A phenylalanine projecting from a loop was the landmark of this site on the ribosomal protein/NADH dehydrogenase domain-containing protein of Theileria orientalis. The site also took in a glutamine-rich helix and a hydrophobic patch near the target's N terminus.

The target's sequence was: MIHPRRLDRIIHASPLSLKYISKVTLRFSNENKLAKSFVRDYFPLMAHENPHIQFHNKCVENKPEHCVIHLEDGSSRVFNLRFYLYPQQLMQRILDLNDD

The starting design, a helical minibinder of 91 residues, was: SKEEKEKEAKRRLIYFLFLFGASKNELQILLQNPKEAQKVLKRVMEESYEKSKELMETASGEDRKFLEKRIRMLERAMASGEYLKIYEKYQ

Predicted complex (target, then binder):
């Protein structure tokens, strides 16, 4: 049996080192449970490991729902929230930017 | 060492299943009961595949390419016919 603390470490254990990111902006409707869960569960983890990142969330209606990642070089990447089934998939996509 | 490689393989499998929606309780079952692990693994893979195909119906451009990559990954994992070997593919 894996110890419960070890399971939590596996799920959240990667350092969320995001040195290349300056700002994260989430735009979503009040009905978007994935986005709410992502803000609740991942914004605190990212902020703890990366105090330089600014975090914004904005409630929008009848507009595309996005996660916008602003990079230190001034560019940005836009992830359409509809294509992520679970908040951890969005987190992994952000971490994968290191490979781009 | 062999023990370190086994721990890493199990860690990658657990993380993979988490990415595709397995709950913490389901992940504990995976580690305790191999027969039940097979059922959870099959369910997680098939549900994620069907949901991703539904999203493909309206996807275009870069979103479509992203979904196609996810679907190909799931198809390869399911087509192996050996769900317990999935962690070998995520090394």
């Amino acid at each position: 049996m894996i110890h419960p603390r070890r399971l939590d470490r596996i799920i959240h254990a990667s350092p969320l080192s995001l040195k290349y990111i300056s700002k994260v902006t989430l735009r979503f409707s009040n009905e978007n449970k994935l986005a709410k869960s992502f803000v609740r569960d991942y914004f605190p983890l990212m902020a703890h490991e990366n105090p330089h990142i600014q975090f914004h969330n904005k409630c929008v209606e009848n507009k595309p729902e996005h996660c916008v990642i602003h990079l230190e070089d001034g560019s940005s990447r836009v992830f359409n929230l509809r294509f992520y089934l679970y908040p951890q998939q969005l987190m992994q996509r952000i971490l994968d930017l290191n490979d781009d | 060492s062999k023990e370190e490689k086994e721990k890493e393989a199990k860690r990658r499998l657990i993380y993979f299943l988490f990415l595709f929606g397995a709950s913490k309780n389901e992940l504990q079952i995976l580690l305790q009961n191999p027969k039940e692990a097979q059922k959870v693994l099959k369910r997680v893979m098939e549900e994620s595949y069907e949901k991703s195909k539904e999203l493909m119906e309206t996807a275009s451009g870069e979103d479509r390419k992203f979904l196609e990559k996810r679907i190909r990954m799931l198809e390869r994992a399911m087509a192996s016919g050996e769900y317990l070997k999935i962690y070998e593919k995520y090394q």

Every structure and outcome here was computed, not measured. Each candidate carried one or two swaps in the binder and was compared with the incumbent, the best design up to that point.

The first candidate combined L19K and D63L. L19, on binder helix 1, had nestled among target Q88, Q89 and Q92, with a backbone hydrogen bond to Q89, while D63, on helix 4, had touched the landmark, target F83. Incorporating the pair was predicted to reduce affinity sharply. No reliable pose emerged. Burying a lysine's charge may have been costly, but either swap could have been responsible.

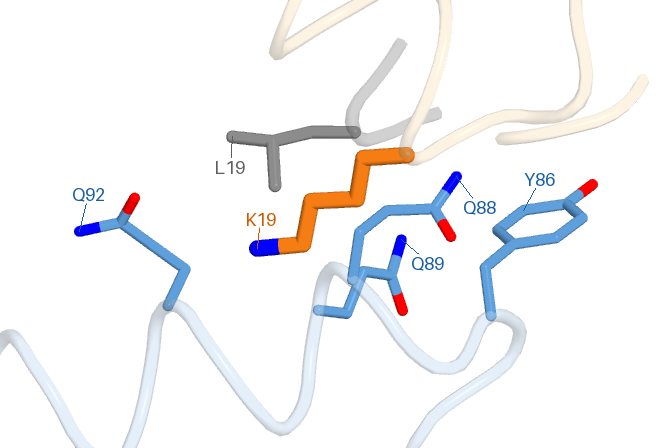
L19K, laid onto the earlier pose, near target Q88, Q89 and Q92, with the old side chain gray, the new one orange and target residues blue. The close-ups each come from a single predicted structure, whose polar contacts are dashed; the text follows the consensus of the predictions, so the two can differ.

Next came F18W and F20R, both on helix 1. F18 had bridged target I11 and Q88, making a backbone hydrogen bond to the latter, whereas F20 had only grazed target Y86 and Q89. This variant's engagement with the target likely faded greatly. Its placement was uncertain. Tryptophan may have been too bulky for the space, though its effect could not be separated from the arginine's.

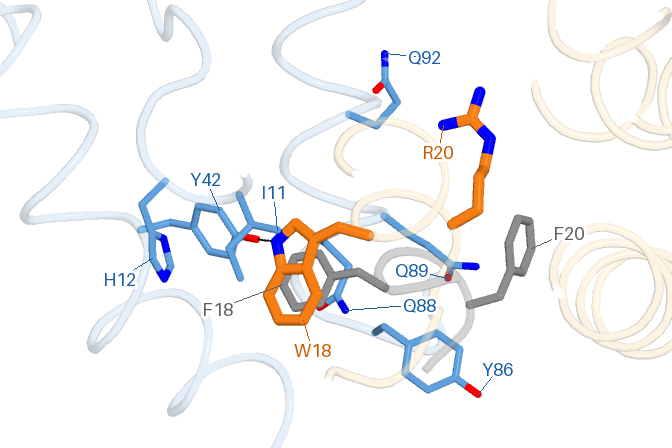
F18W and F20R, with target I11, Y86, Q88 and Q89.

L19N changed only the leucine that lay among the three target glutamines. The variant bound worse, according to the prediction. It had no dependable pose to inspect. Asparagine can hydrogen-bond with glutamine in principle, but leucine's nonpolar surface probably fitted better against the carbon stems of those side chains.

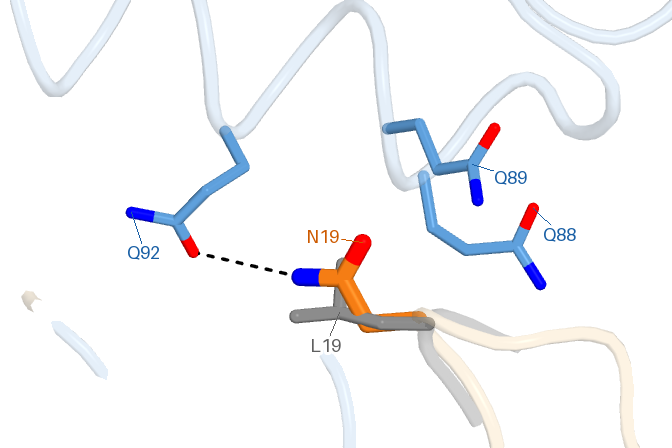
L19N beside target Q88, Q89 and Q92.

F18Y and D63V altered the ring against target I11 and Q88 and the aspartate against target F83. With both introduced, the binder's predicted affinity fell steeply. The complex could not be modelled with confidence. Like tryptophan, tyrosine adds bulk and a polar group, which a snug site might resist, but again a second swap shared the suspicion.

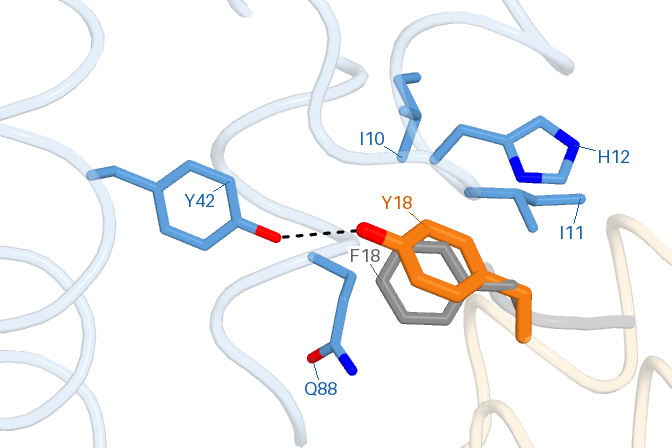
F18Y among target I10, I11, H12, Y42 and Q88.

F20H replaced the helix 1 ring that had skimmed target Y86 and Q89. Incorporating it was predicted to boost affinity greatly, and this candidate became the incumbent. H20 met the same two residues just as lightly. Elsewhere, binder L55 gained contact with target L85, and binder R70 lost its hydrogen bond to the backbone of target F83. A smaller, more polar ring may have suited the interface's rim, but the contacts did not explain so large a gain.

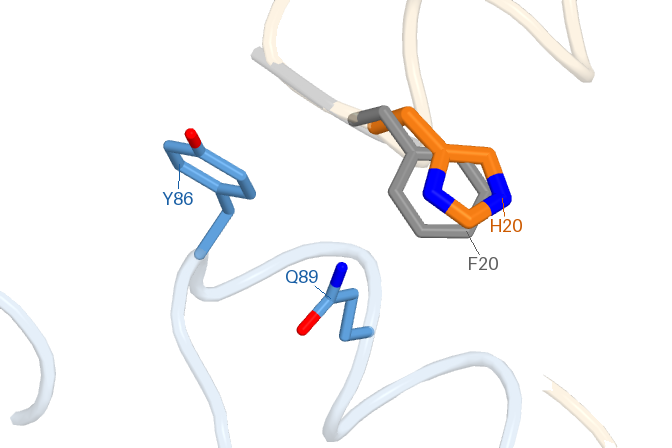
F20H next to target Y86 and Q89.

With H20 carried forward, K10L and L19E were tried on helix 1. K10 had brushed target I2, and L19 still lay among the target glutamines. The variant's predicted engagement faded. L10 settled against I2, and E19 kept its contacts with target Q89 and Q92 but lost Q88. Binder K24 also left target L7, and binder Q28 lost a hydrogen bond to the backbone of I2. Together with L19N, this suggested that position 19 tolerated polarity poorly, although K10L may have contributed.

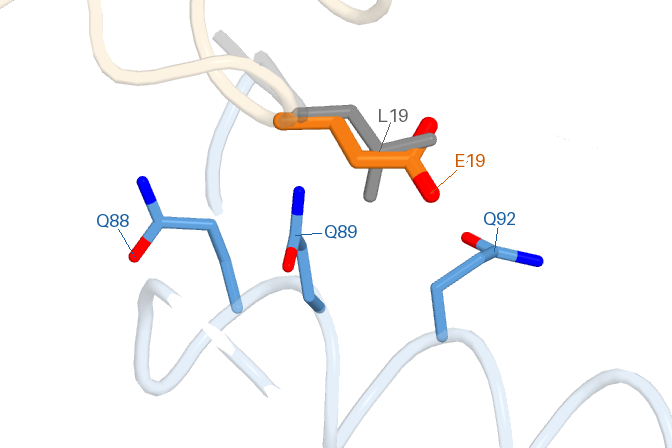
L19E with target Q88, Q89 and Q92.

Another candidate paired K51F with F66L. K51, on helix 3, had lain along target L85, and F66, on helix 4, against target Y84 and R93. The variant was expected to bind far worse. No trustworthy pose was found. An aromatic face pairs well with tyrosine and arginine, so losing the ring was one plausible cause, though it was not tested alone.

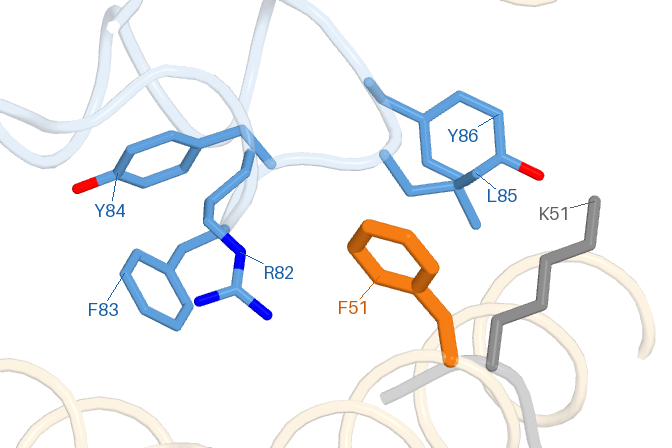
K51F by the target loop from R82 to Y86.

D63Y put a large ring in place of the aspartate touching target F83. With it introduced, computed affinity plunged. The binder could not be placed reliably. Leucine and valine here had also appeared in poor candidates, so a small, charged side chain may have been preferable despite the hydrophobic neighbor.

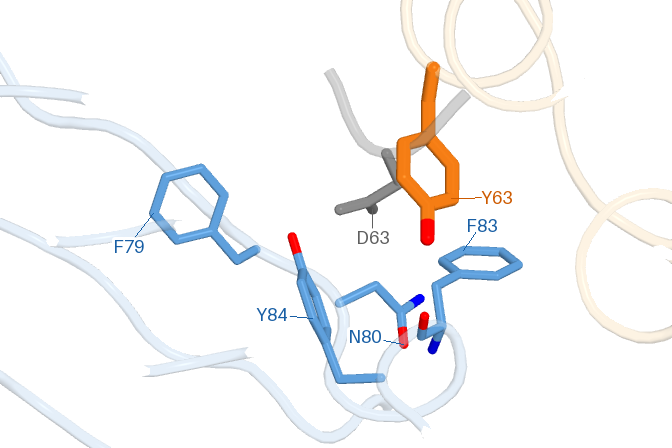
D63Y, laid onto the earlier pose, near target N80, F83 and Y84.

One position earlier, E62H replaced a glutamate that had only just reached target R93. Incorporating it was predicted to reduce affinity severely. H62 grazed target R77 instead, while binder R11 and I14 lost target I10, and binder K24 lost target L7. Removing a negative charge near two arginines may have unsettled the wider interface, since charges attract even without close contact.

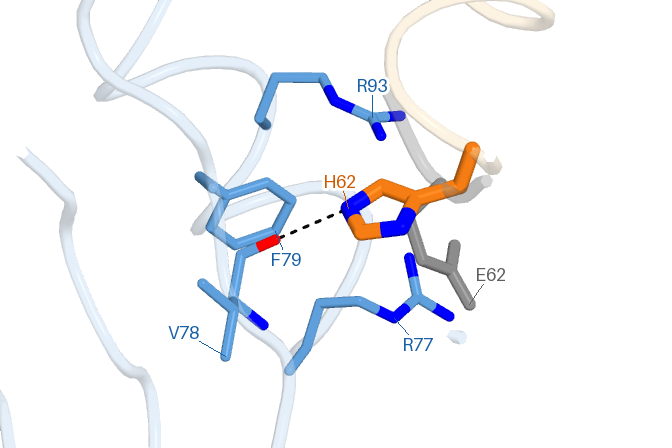
E62H near target R77 and R93.

L27A and S52V came together. L27, on helix 2, had rested on target L7, while S52, on helix 3, had made glancing contact with target L85. Modelled engagement faded badly. The pose was too uncertain to read. Alanine may have left a gap over L7, though valine could also have crowded its surroundings.

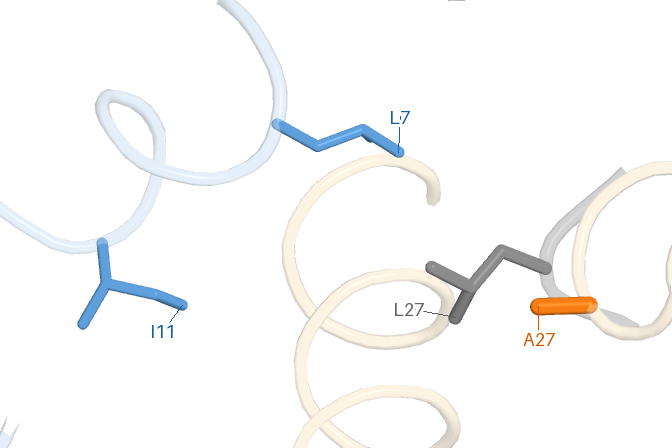
L27A facing target L7 and I11.

L55E and F66W changed the helix 3 leucine spanning target F83 and L85 and the ring against target Y84 and R93. The variant bound far worse, as computed. No convincing arrangement emerged. A carboxylate between hydrophobic side chains, an oversized ring, or both could have accounted for it.

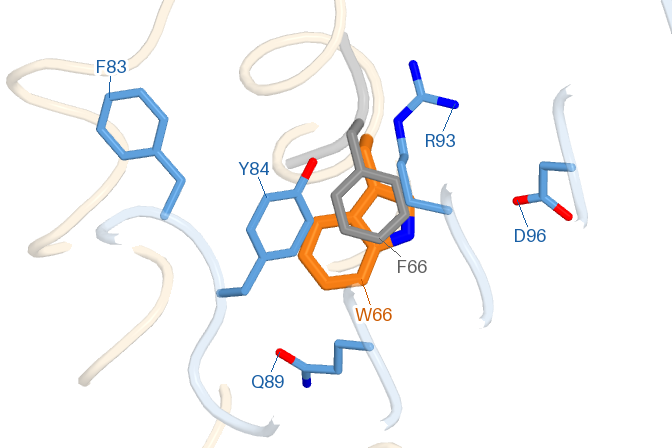
F66W with target F83, Y84 and R93.

S48R and A59Y enlarged two small residues. S48, on helix 3, had skirted target L85 and Q89, and A59, in the following loop, had touched target F83. With these introduced, predicted affinity fell. Yet R48 leaned on L85, Y59 met target N80 and F83, and binder K10 and I14 gained target I2. Meanwhile, binder L55 lost L85, and binder F66 traded target Y84 and R93 for F83. The new contacts apparently did not repay those displaced.

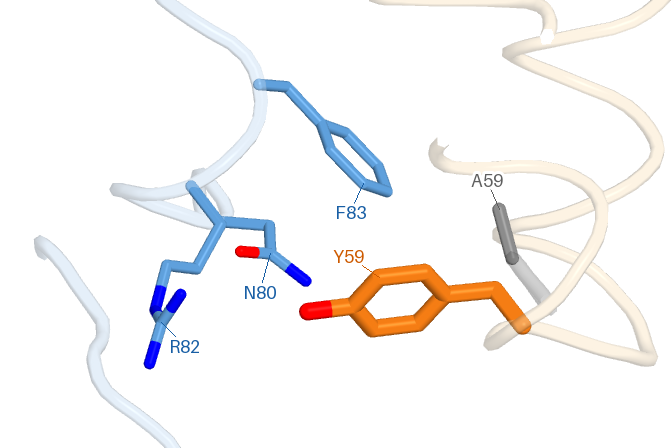
A59Y near target N80, R82 and F83, with the old binder laid onto the new pose.

L67A shortened a helix 4 leucine that had pressed against target F83. Incorporating it was expected to reduce affinity greatly. A67 made no lasting target contact, and the pose shifted. Binder R11 and I14 left target I10 as binder F18 reached it, and binder R11 and Y15 replaced K24 on target L7. The leucine's bulk had probably helped hold the whole binder in register.

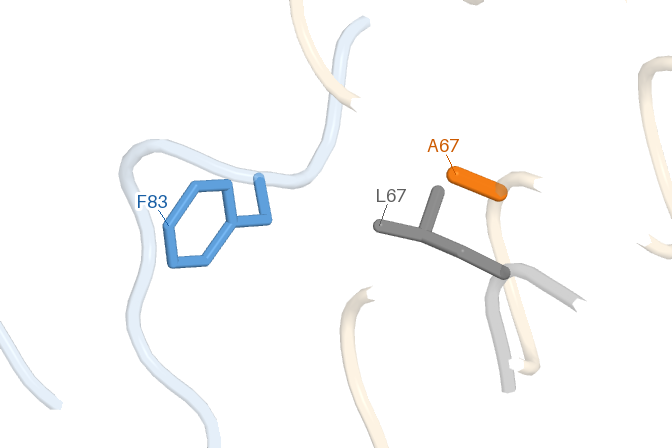
L67A opposite target F83.

F66Y and R70L both lay on helix 4. In the incumbent, F66 had contacted target Y84 and R93, and R70 had hydrogen-bonded to target Q89. The variant's predicted engagement intensified, and it became the incumbent. Y66 kept both partners, while L70 merely brushed Q89. Tyrosine preserved the six-membered ring and added a hydroxyl that may have suited polar surroundings, but neither swap could be credited alone.

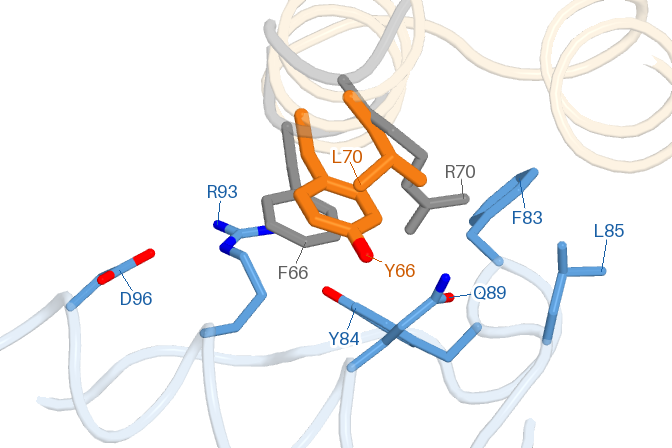
F66Y and R70L with target Y84, Q89 and R93.

On the design now carrying H20, Y66 and L70, T58V replaced a helix 3 threonine that had hydrogen-bonded to target R82. The variant was predicted to bind about equally, so the incumbent stayed. V58 rested against R82, suggesting that a similar shape could stand in for the hydrogen bond.

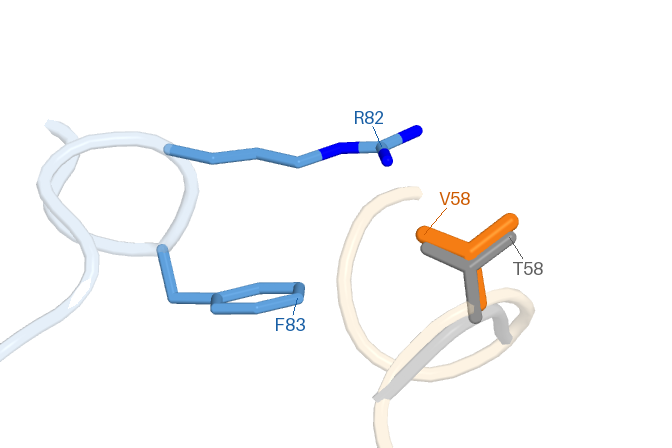
T58V beside target R82 and F83.

L70Q revisited the leucine at the fringe of target Q89. With it introduced, modelled affinity held steady, and the swap was not kept. Q70 touched Q89 just as faintly, so polarity seemed to matter little there.

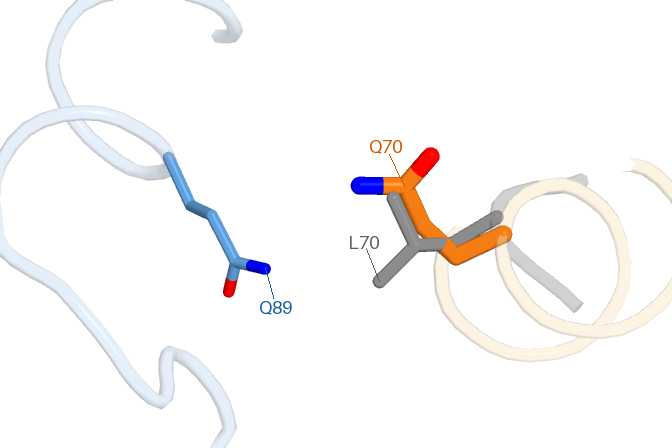
L70Q near target Q89.

L55I exchanged the leucine across target F83 and L85 for its isomer. Incorporating it was not expected to alter affinity appreciably, and the incumbent stood. I55 retained both contacts, probably because it offered a similar hydrophobic surface.

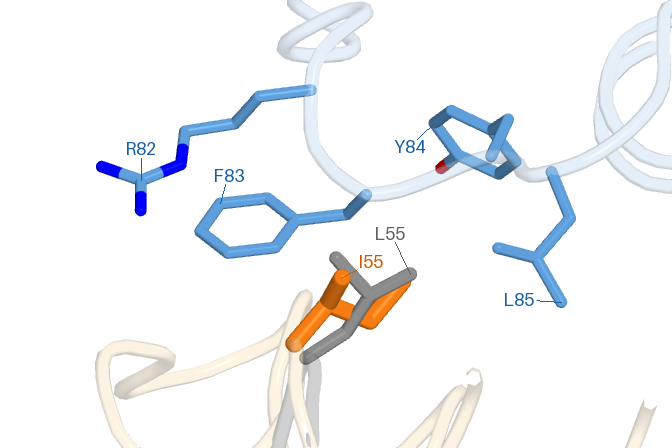
L55I alongside target F83 and L85.

The best design overall carried F20H, F66Y and R70L. It had a confidently modelled interface and was predicted to bind far better than the starting design.

Its sequence was: SKEEKEKEAKRRLIYFLFLHGASKNELQILLQNPKEAQKVLKRVMEESYEKSKELMETASGEDRKYLEKLIRMLERAMASGEYLKIYEKYQ

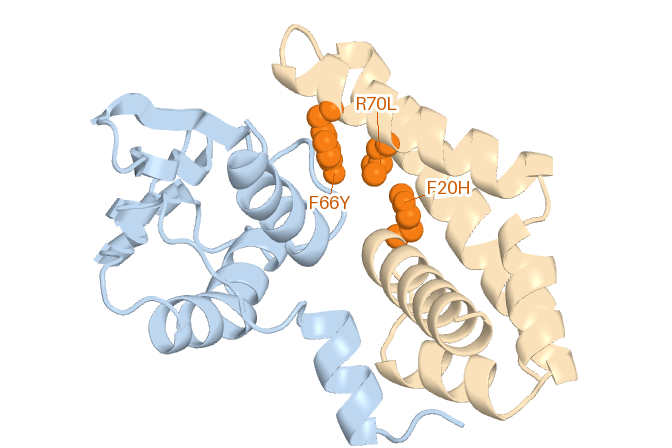
The whole final complex, with the target pale blue, the binder pale orange and side chains that differ from the start as orange spheres.

Taken together, the predictions favored hydrophobic cover for target F83 and L85, supplied by leucine at binder position 67 and leucine or isoleucine at 55. They favored keeping the binder's acidic E62 and D63, with phenylalanine or tyrosine at 66 against target Y84 and R93. Toward the target's glutamine-rich helix, they preferred leucine at binder position 19 and histidine at 20. Binder F18 and L27 covered target I11 and L7, although the case for keeping them rested on paired swaps. Binder positions 58 and 70 each accepted a polar or a nonpolar side chain. The predictions counted against polar residues at 19, trimming 67, placing rings at 62 or 63 and, less certainly, enlarging 18.